The starting design is an antibody Fv that sits across a helix and its neighbouring loops on an archaeal HAD hydrolase family protein.

Starting design: VH: EVQLQESGPSLVKPSQTLSLTCSVTGDEESKDSVSWIRKFPGNKLEYMGYIHYFGETSYHPSLKSRISITRDTSKNQYYLQLNSVTTEDTATYYCARPKGFYWGQGTSVTVSS VL: DIVLTQSPATLSVTPGDSVSLSCRASQSIGKGLHWYQQKSHESPRLLIKYAKDIDSGIPSRFSGSGSGTDFTLSINSVETEDFGMYFCQQGYYGPSTFGGGTKLEIK

Target: MDLNSIPEKKGRVDQSRKCFLDNNKIMMVITDVDGVLTDGSMYYSENGELLKCFSTRDGMGFELLRMNNIIPVIITKENSRIVLSRAAKISVEEVHVGITDKLLKGLEIMNKYDIKAQNVAFIGDDINDLSLLEVVGFPCCPDDAEDLVKNKVKYICERKGGHGAFRELVNMIIWSNESKN

Co-folded model of the target and the binder:
């Protein structure tokens, strides 16, 4: 139980953080939606989910990725028109909803762009993200991710899902890629 | 239907540069991701490298000092140069597009005096 | 580099036999393994992608299994057209690598 603590991975600019980012240049960032781009809250009615709350900080994160020739990818298990609408607003072309096997979908997208797993970052928060987290070169999670996920990632954000965790990852990747030049 | 076709010399002398062209047709999407693979006479396949759709390249470490992969996006053509060839570079050379798992027909190159 | 080790190197069978070809990766590649068939003077033909997904137009007697480091291509009731070379390939960790191949030949 105590072996699941991960105090040395959390959001710091230090040698451990540099070691986490010493791998290959990141060329693709994959993100989950619920619990990463949102705080995981679900606003339901009799007719299903009505709303999701997204952060403007994360929206700018997607633009920063594109400006730096890094492909943003959204993969979510939920078949959500809200996610499609958000992706359109922030100009994310690689949006994949209703995905039960995130590992397979991730591998298909990596193959589409011929981007190797060591050049991919993935931010996820729950157990259904573990199979893809284990494959990518830079697995990451928000501060409020499940403990089992925290044990498997190279970086735990200081910020929480829906409150800038995705943007924190983006900023760090851009800084790291510039350092590897 | 994407089609890839390799072209170039079938015979190259040792110490010279091997230059090959991959022409891609039938693709209206991104044209940046093309890989080069070769098959040696003993049926061993070697992934040589690729050019990413952003224009960045990645090469097999054993070839890094003498390989160059470039492109001309206006012609949808991709180029392989392999410097200082030896008889051990005799192989069938393929270009491939990983999306869709497309392969060219291959072009046979012999390195011989 | 991720080494893919294929075994056996040669497999001699009679048409109608069922066979299994092995590919072992030196480290986990998840489901990131593809199987190809190559006959003389032809380009590689994709059979199975992502360990188990049969490509369009491939006969159902072919199947793939495995994940992580151990992968198997199975051919149920080999037909005469199936003889040739079989390669596994991973393209998800750089550099991309191929197995040494298994030759399937008539006994």
């Amino acid at each position: 139980m105590d072996l699941n603590s991960i105090p040395e991975k959390k959001g710091r600019v230090d040698q451990s953080r540099k070691c986490f980012l010493d791998n290959n240049k990141i060329m693709m960032v994959i993100t989950d939606v619920d619990g990463v781009l949102t705080d995981g809250s679900m606003y339901y009615s009799e007719n299903g989910e009505l709303l999701k709350c997204f952060s403007t900080r994360d929206g700018m994160g997607f633009e920063l990725l594109r400006m730096n020739n890094i492909i943003p990818v959204i993969i979510t298990k939920e078949n959500s028109r809200i996610v499609l609408s958000r992706a359109a607003k922030i100009s994310v072309e690689e949006v994949h909803v209703g995905i039960t096997d995130k590992l397979l979908k991730g591998l298909e997208i990596m193959n589409k762009y011929d981007i190797k797993a060591q050049n991919v970052a993935f931010i996820g928060d729950d157990i259904n993200d573990l199979s893809l987290l284990e494959v990518v070169g830079f697995p990451c999670c928000p501060d409020d991710a499940e403990d089992l996920v925290k044990n498997k990632v190279k970086y735990i954000c200081e910020r929480k899902g829906g409150h800038g965790a995705f943007r924190e990852l983006v900023n760090m990747i851009i800084w790291s890629n510039e350092s590897k030049n | 239907e994407v089609q890839l076709q390799e072209s170039g010399p079938s015979l190259v002398k040792p110490s010279q540069t091997l230059s090959l062209t991959c022409s891609v047709t039938g693709d209206e999407e991104s044209k940046d991701s093309v890989s080069w693979i070769r098959k040696f006479p003993g049926n061993k396949l070697e992934y040589m490298g690729y050019i990413h759709y952003f224009g960045e390249t990645s090469y097999h470490p054993s070839l890094k000092s003498r390989i160059s992969i470039t492109r001309d996006t206006s012609k949808n053509q991709y180029y392989l140069q392999l410097n200082s060839v030896t008889t051990e570079d005799t192989a069938t050379y393929y270009c491939a597009r990983p999306k869709g798992f497309y392969w060219g027909q291959g072009t046979s190159v012999t390195v011989s005096s | 580099d991720i080494v893919l080790t294929q075994s056996p190197a040669t497999l001699s069978v009679t048409p109608g036999d069922s066979v299994s070809l092995s590919c072992r990766a030196s480290q986990s590649i998840g489901k990131g393994l593809h199987w190809y068939q190559q006959k003389s003077h032809e380009s590689p033909r994709l059979l199975i992608k992502y360990a188990k997904d049969i490509d369009s137009g491939i006969p159902s007697r072919f199947s793939g299994s495995g994940s992580g480091t151990d992968f198997t291509l199975s051919i149920n009731s080999v037909e005469t057209e199936d003889f040739g070379m079989y390669f596994c390939q991973q393209g998800y960790y750089g550099p991309s690598t191929f197995g040494g191949g298994t030759k399937l030949e008539i006994k």

All structures and binding outcomes here come from computation, not measurement. Numbering is sequential along each chain; binder residues are marked VH or VL, and unmarked residues belong to the target.

VH surrounds D114 and reaches toward M27, I71 and Y113. VL rests against L104, L107 and E108 on the helix and hydrogen-bonds to the loop from K116 to Q118. Salt bridges join VH E56 to K25 and VL K31 to D101. Each trial mutates the best design so far, called the reference.

Problem 1. VH Y53 lies against I71 and Y113. What is the verdict on Y to I at position 53?

Solution. Beneficial, by prediction, and the mutation enters the reference. Isoleucine keeps the Y113 contact and gives up I71. A compact hydrophobic group may fit more comfortably here, though the contacts alone do not explain the gain.

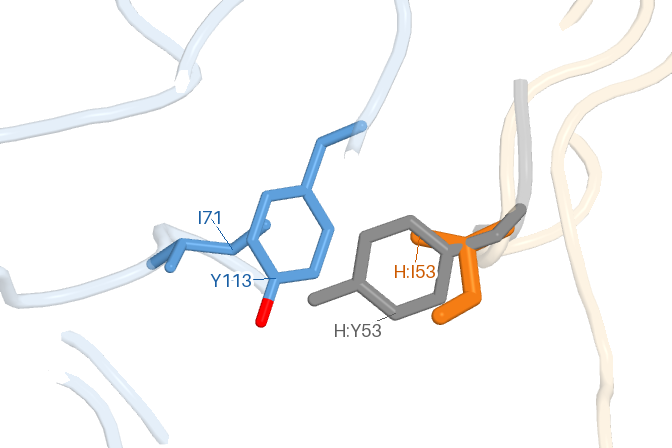
VH Y to I at position 53 beside I71 and Y113, with the old side chain gray, the new one orange and target residues blue. These views use one predicted model apiece and draw its polar contacts as dashes; some don't hold up in repeat predictions, and the text doesn't count them.

Problem 2. VH S35 hydrogen-bonds to D114, and VL Y50 covers L104, L107 and E108. Do S to R at VH position 35 and Y to N at VL position 50 make the binder stickier?

Solution. No, it is predicted to be far less sticky, and has no reliable placement on the target. Arginine may crowd D114, or asparagine may cover too little of the helix.

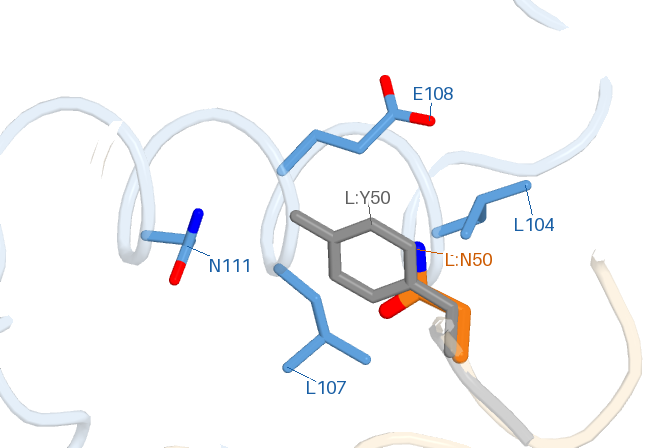
VL Y to N at position 50, overlaid on the reference pose, with L104, L107, E108 and N111.

Problem 3. VH F54 rests on N69 and I71; VL Y93 contacts A117 and V135 and hydrogen-bonds to the latter's backbone. Should F to Y at VH position 54 with Y to S at VL position 93 be avoided?

Solution. Yes, predicted binding drops sharply, leaving the pose uncertain. Losing the VL ring is a plausible cause, but the added VH hydroxyl may also contribute.

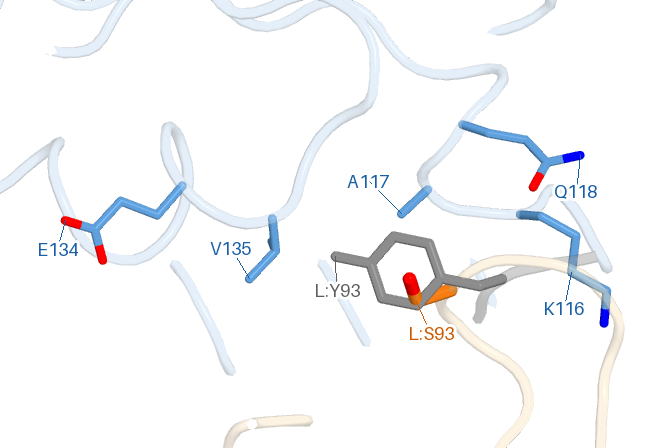
VL Y to S at position 93, with K116, A117, Q118, E134 and V135.

Problem 4. Consider VL Y93 alone, against A117 and V135. Is binding impaired by Y to A at position 93?

Solution. Yes, modelled binding is impaired. Alanine only grazes K116 and Q118. Its methyl group is probably too short to replace the ring's packing, and it cannot supply the hydrogen bond.

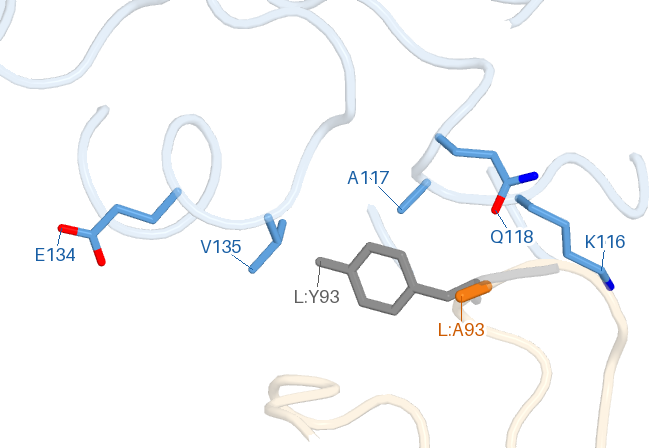
VL Y to A at position 93, with K116, A117, Q118, E134 and V135.

Problem 5. VL Y50 lies across L104, L107 and E108. Does Y to Q at position 50 give stronger binding than the reference?

Solution. No, computed binding weakens greatly, and no dependable pose emerges. The two leucines likely suit a broad aromatic face better than a flexible polar amide.

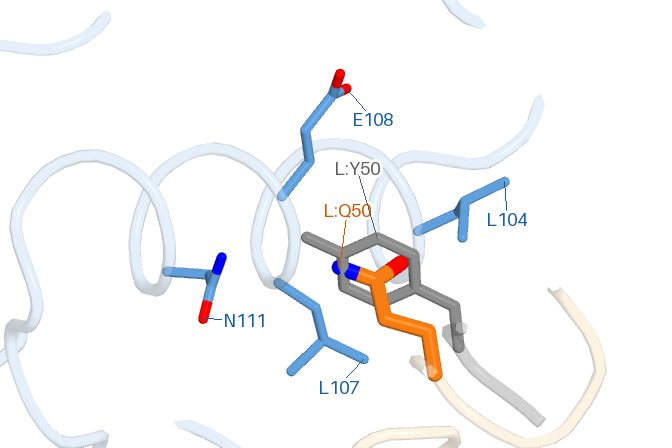
VL Y to Q at position 50, with L104, L107, E108 and N111.

Problem 6. VH H52 nestles against M27 and I115. What is the verdict on H to R at position 52?

Solution. Detrimental, in the prediction. Arginine keeps M27 and hydrogen-bonds to the D114 backbone, but the I115 contact disappears, as does the salt bridge from VH E56 to K25. The new bond apparently does not repay those losses.

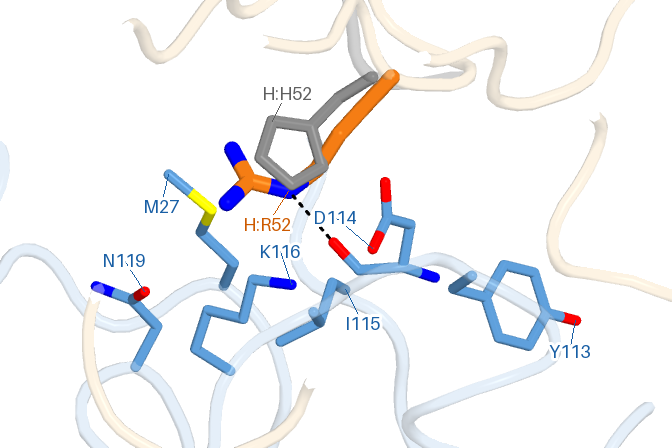
VH H to R at position 52, with M27, Y113, D114, I115, K116 and N119.

Problem 7. The backbone of VL G91 hydrogen-bonds to K116, while VL Y93 meets A117 and V135. Do G to P at position 91 and Y to F at position 93 make the binder stickier?

Solution. No, it is predicted to be about equally sticky, and the reference stands. Proline retains the K116 bond. Phenylalanine keeps the packing without the hydrogen bond to V135, and VH Y47 loses its bond to D114. Alongside the alanine result, this suggests that the ring matters more than the hydroxyl, although the paired mutations could offset each other.

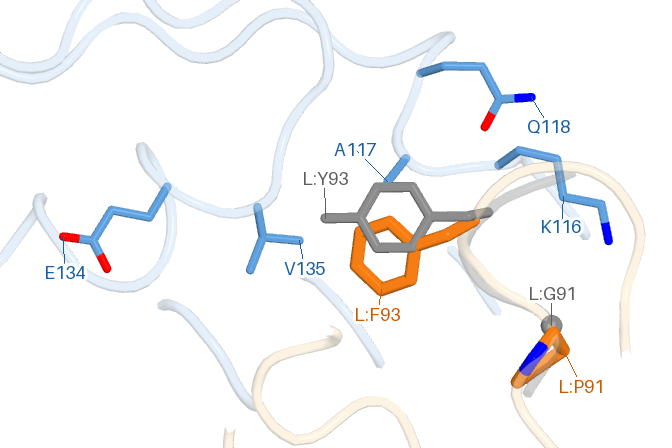
VL G to P at position 91 and Y to F at position 93, with K116, A117, Q118, E134 and V135.

Problem 8. VH P98 touches D114 and hydrogen-bonds through its backbone to N111; the VL G94 backbone bonds to Q118. Should P to Y at VH position 98 with G to D at VL position 94 be avoided?

Solution. Yes, expected binding falls steeply, and the binder cannot be placed with confidence. Proline restricts a backbone and glycine frees it, so either replacement could reshape a contact loop.

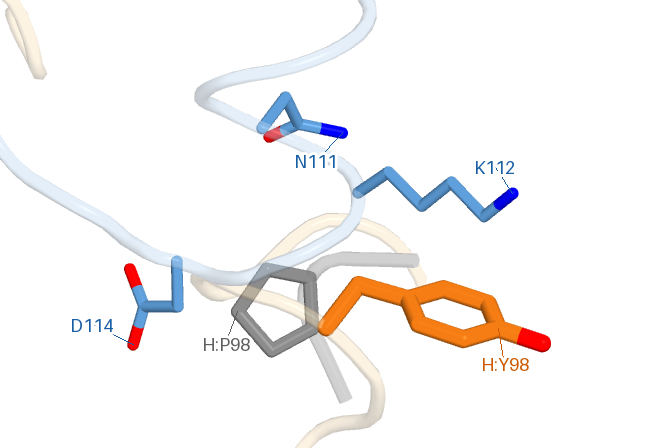
VH P to Y at position 98, overlaid on the reference pose, with N111, K112 and D114.

Problem 9. VH H52 contacts M27 and I115, and VL Y93 contacts A117 and V135. Is binding impaired by H to F at VH position 52 with Y to S at VL position 93?

Solution. Yes, predicted binding is severely impaired. Neither new residue holds a consistent contact with the target. Removing the VL ring again looks costly, but phenylalanine's share is unknown.

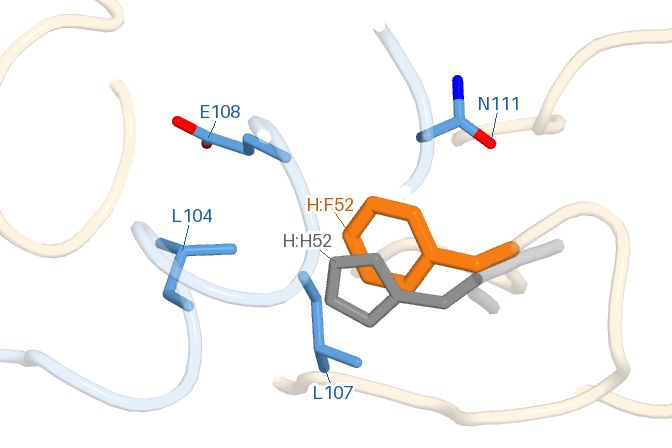
VH H to F at position 52, with the reference overlaid on the variant's pose and L104, L107, E108 and N111 drawn.

Problem 10. VL G32 just brushes L107. Does G to Y at position 32 give stronger binding than the reference?

Solution. No, modelled binding is much weaker, with no trustworthy pose. There may be no room for a ring so close to the helix, or the loop may need glycine's flexibility.

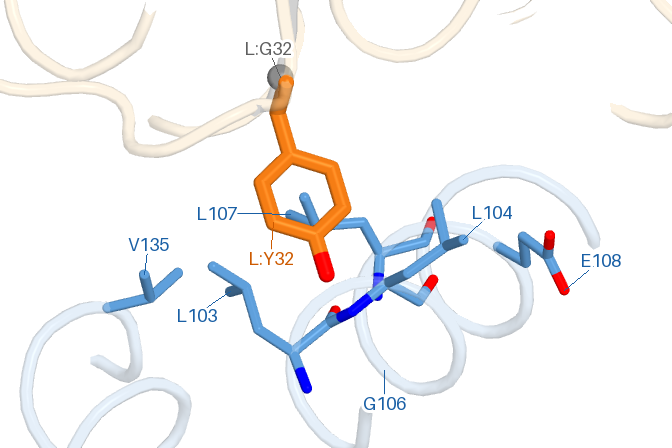
VL G to Y at position 32, overlaid on the reference pose, with L103, L104, G106, L107, E108 and V135.

Problem 11. In the reference, VH S33 makes only glancing contact with Y113 and D114. What is the verdict on S to H at position 33?

Solution. Strongly detrimental, as computed. Histidine hydrogen-bonds to the K112 backbone and presses against D114, so the contacts do not explain the loss. Its bulk might strain the arrangement around D114.

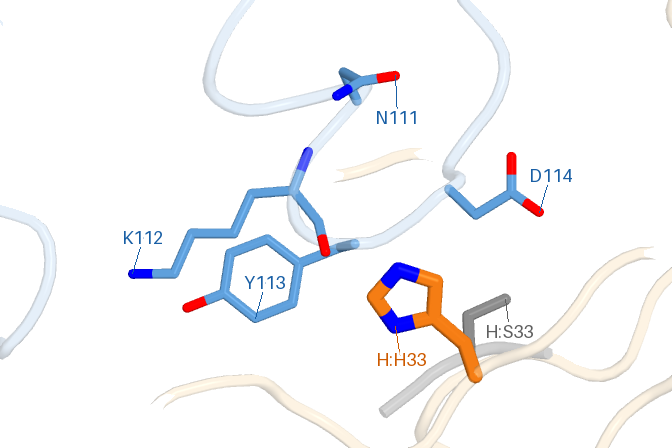
VH S to H at position 33, with N111, K112, Y113 and D114.

Problem 12. VL Y50 touches L104, L107 and the acidic E108. Does Y to R at position 50 make the binder stickier?

Solution. No, the prediction is far less sticky, and the placement is unresolved. Arginine could in principle pair with E108, but like glutamine it probably cannot replace the ring over the leucines.

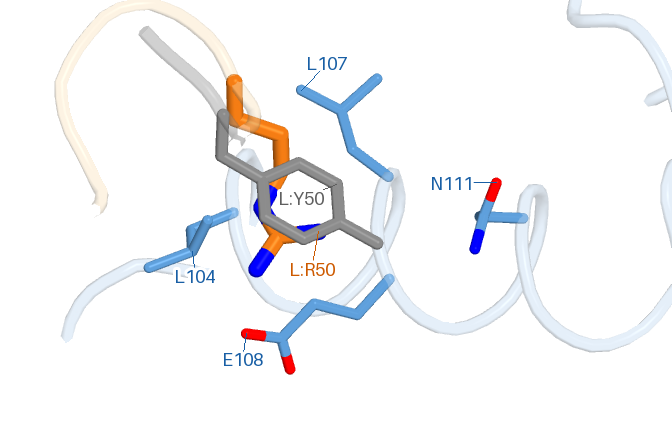
VL Y to R at position 50, overlaid on the reference pose, with L104, L107, E108 and N111.

Problem 13. VH P98 engages N111 and D114, and the VL G91 backbone bonds to K116. Should P to I at VH position 98 with G to S at VL position 91 be avoided?

Solution. Yes, predicted binding drops heavily, and no convincing pose remains. Loss of proline's constraint may be responsible, though neither mutation is tested alone.

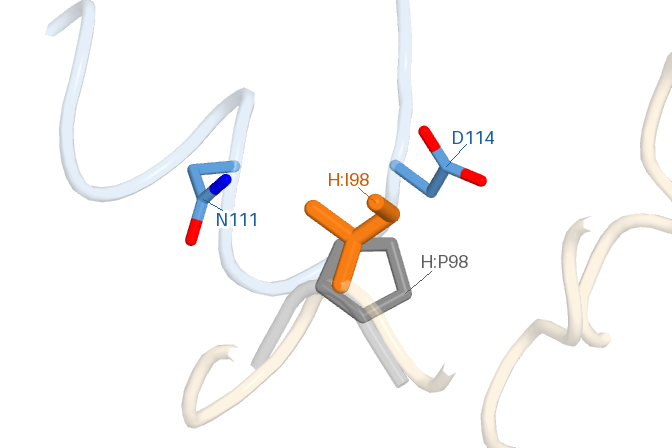
VH P to I at position 98, with N111 and D114.

Problem 14. VH F54 covers N69 and I71, and VH P98 meets N111 and D114. Is binding impaired by F to N at position 54 with P to N at position 98?

Solution. Yes, computed binding is greatly impaired, and the binder's position is uncertain. Lost aromatic packing, a looser loop or both could account for it.

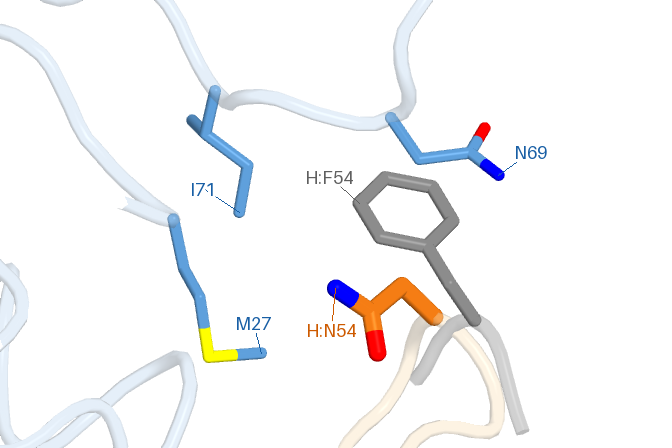
VH F to N at position 54, overlaid on the reference pose, with M27, N69 and I71.

Problem 15. VH D32 has no lasting target contact, and VL G91 bonds to K116 through its backbone. Do D to Y at VH position 32 and G to N at VL position 91 give stronger binding than the reference?

Solution. Yes, stronger binding is predicted, and both mutations are kept. Tyrosine settles against K112 and Y113, while asparagine hydrogen-bonds to D114 and K116. The ring plausibly adds buried surface and the amide supplies a partner for two charged residues, but their contributions cannot be separated.

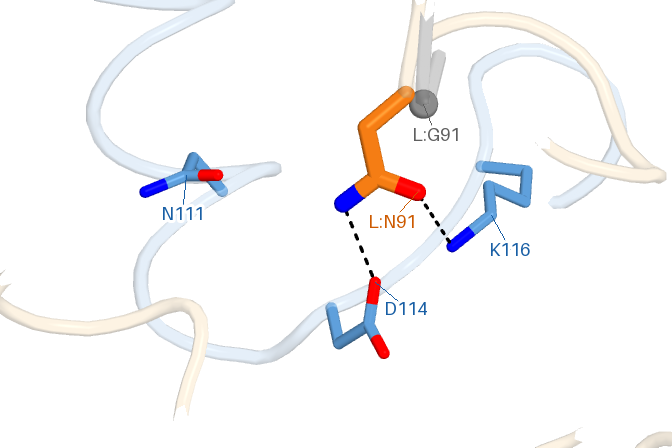
VL G to N at position 91, with N111, D114 and K116.

The best design overall carries D to Y at VH position 32, Y to I at VH position 53 and G to N at VL position 91. Its predicted binding is far better than the starting design's, with moderate confidence in the modelled interface.

Final design: VH: EVQLQESGPSLVKPSQTLSLTCSVTGDEESKYSVSWIRKFPGNKLEYMGYIHIFGETSYHPSLKSRISITRDTSKNQYYLQLNSVTTEDTATYYCARPKGFYWGQGTSVTVSS VL: DIVLTQSPATLSVTPGDSVSLSCRASQSIGKGLHWYQQKSHESPRLLIKYAKDIDSGIPSRFSGSGSGTDFTLSINSVETEDFGMYFCQQNYYGPSTFGGGTKLEIK

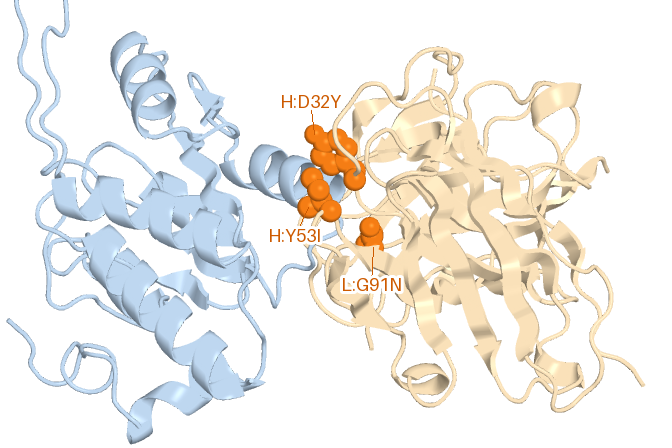
The whole final complex, with the target pale blue, the binder pale orange and side chains that differ from the start as orange spheres.

For this target, the predictions favor neutral hydrogen-bonding partners around D114: VH S33, S35, Y47 and Y50, together with VL N91. Beyond that polar centre they favor nonpolar packing, with tyrosine at VL 50 over the helix leucines, an aromatic ring at VL 93 near A117, and isoleucine at VH 53 against Y113. VH Y32 and VL N91 are supported as a pair. The best design also retains VL Y92 against L107 and V135, and the salt bridges to K25 and D101.

The predictions disfavor amides or arginine at VL 50, small residues at VL 93, arginine at VH 52, and bulky rings at VL 32 or VH 33. They also lean toward keeping VH S35, F54 and P98 and VL G94, although that evidence comes only from paired mutations.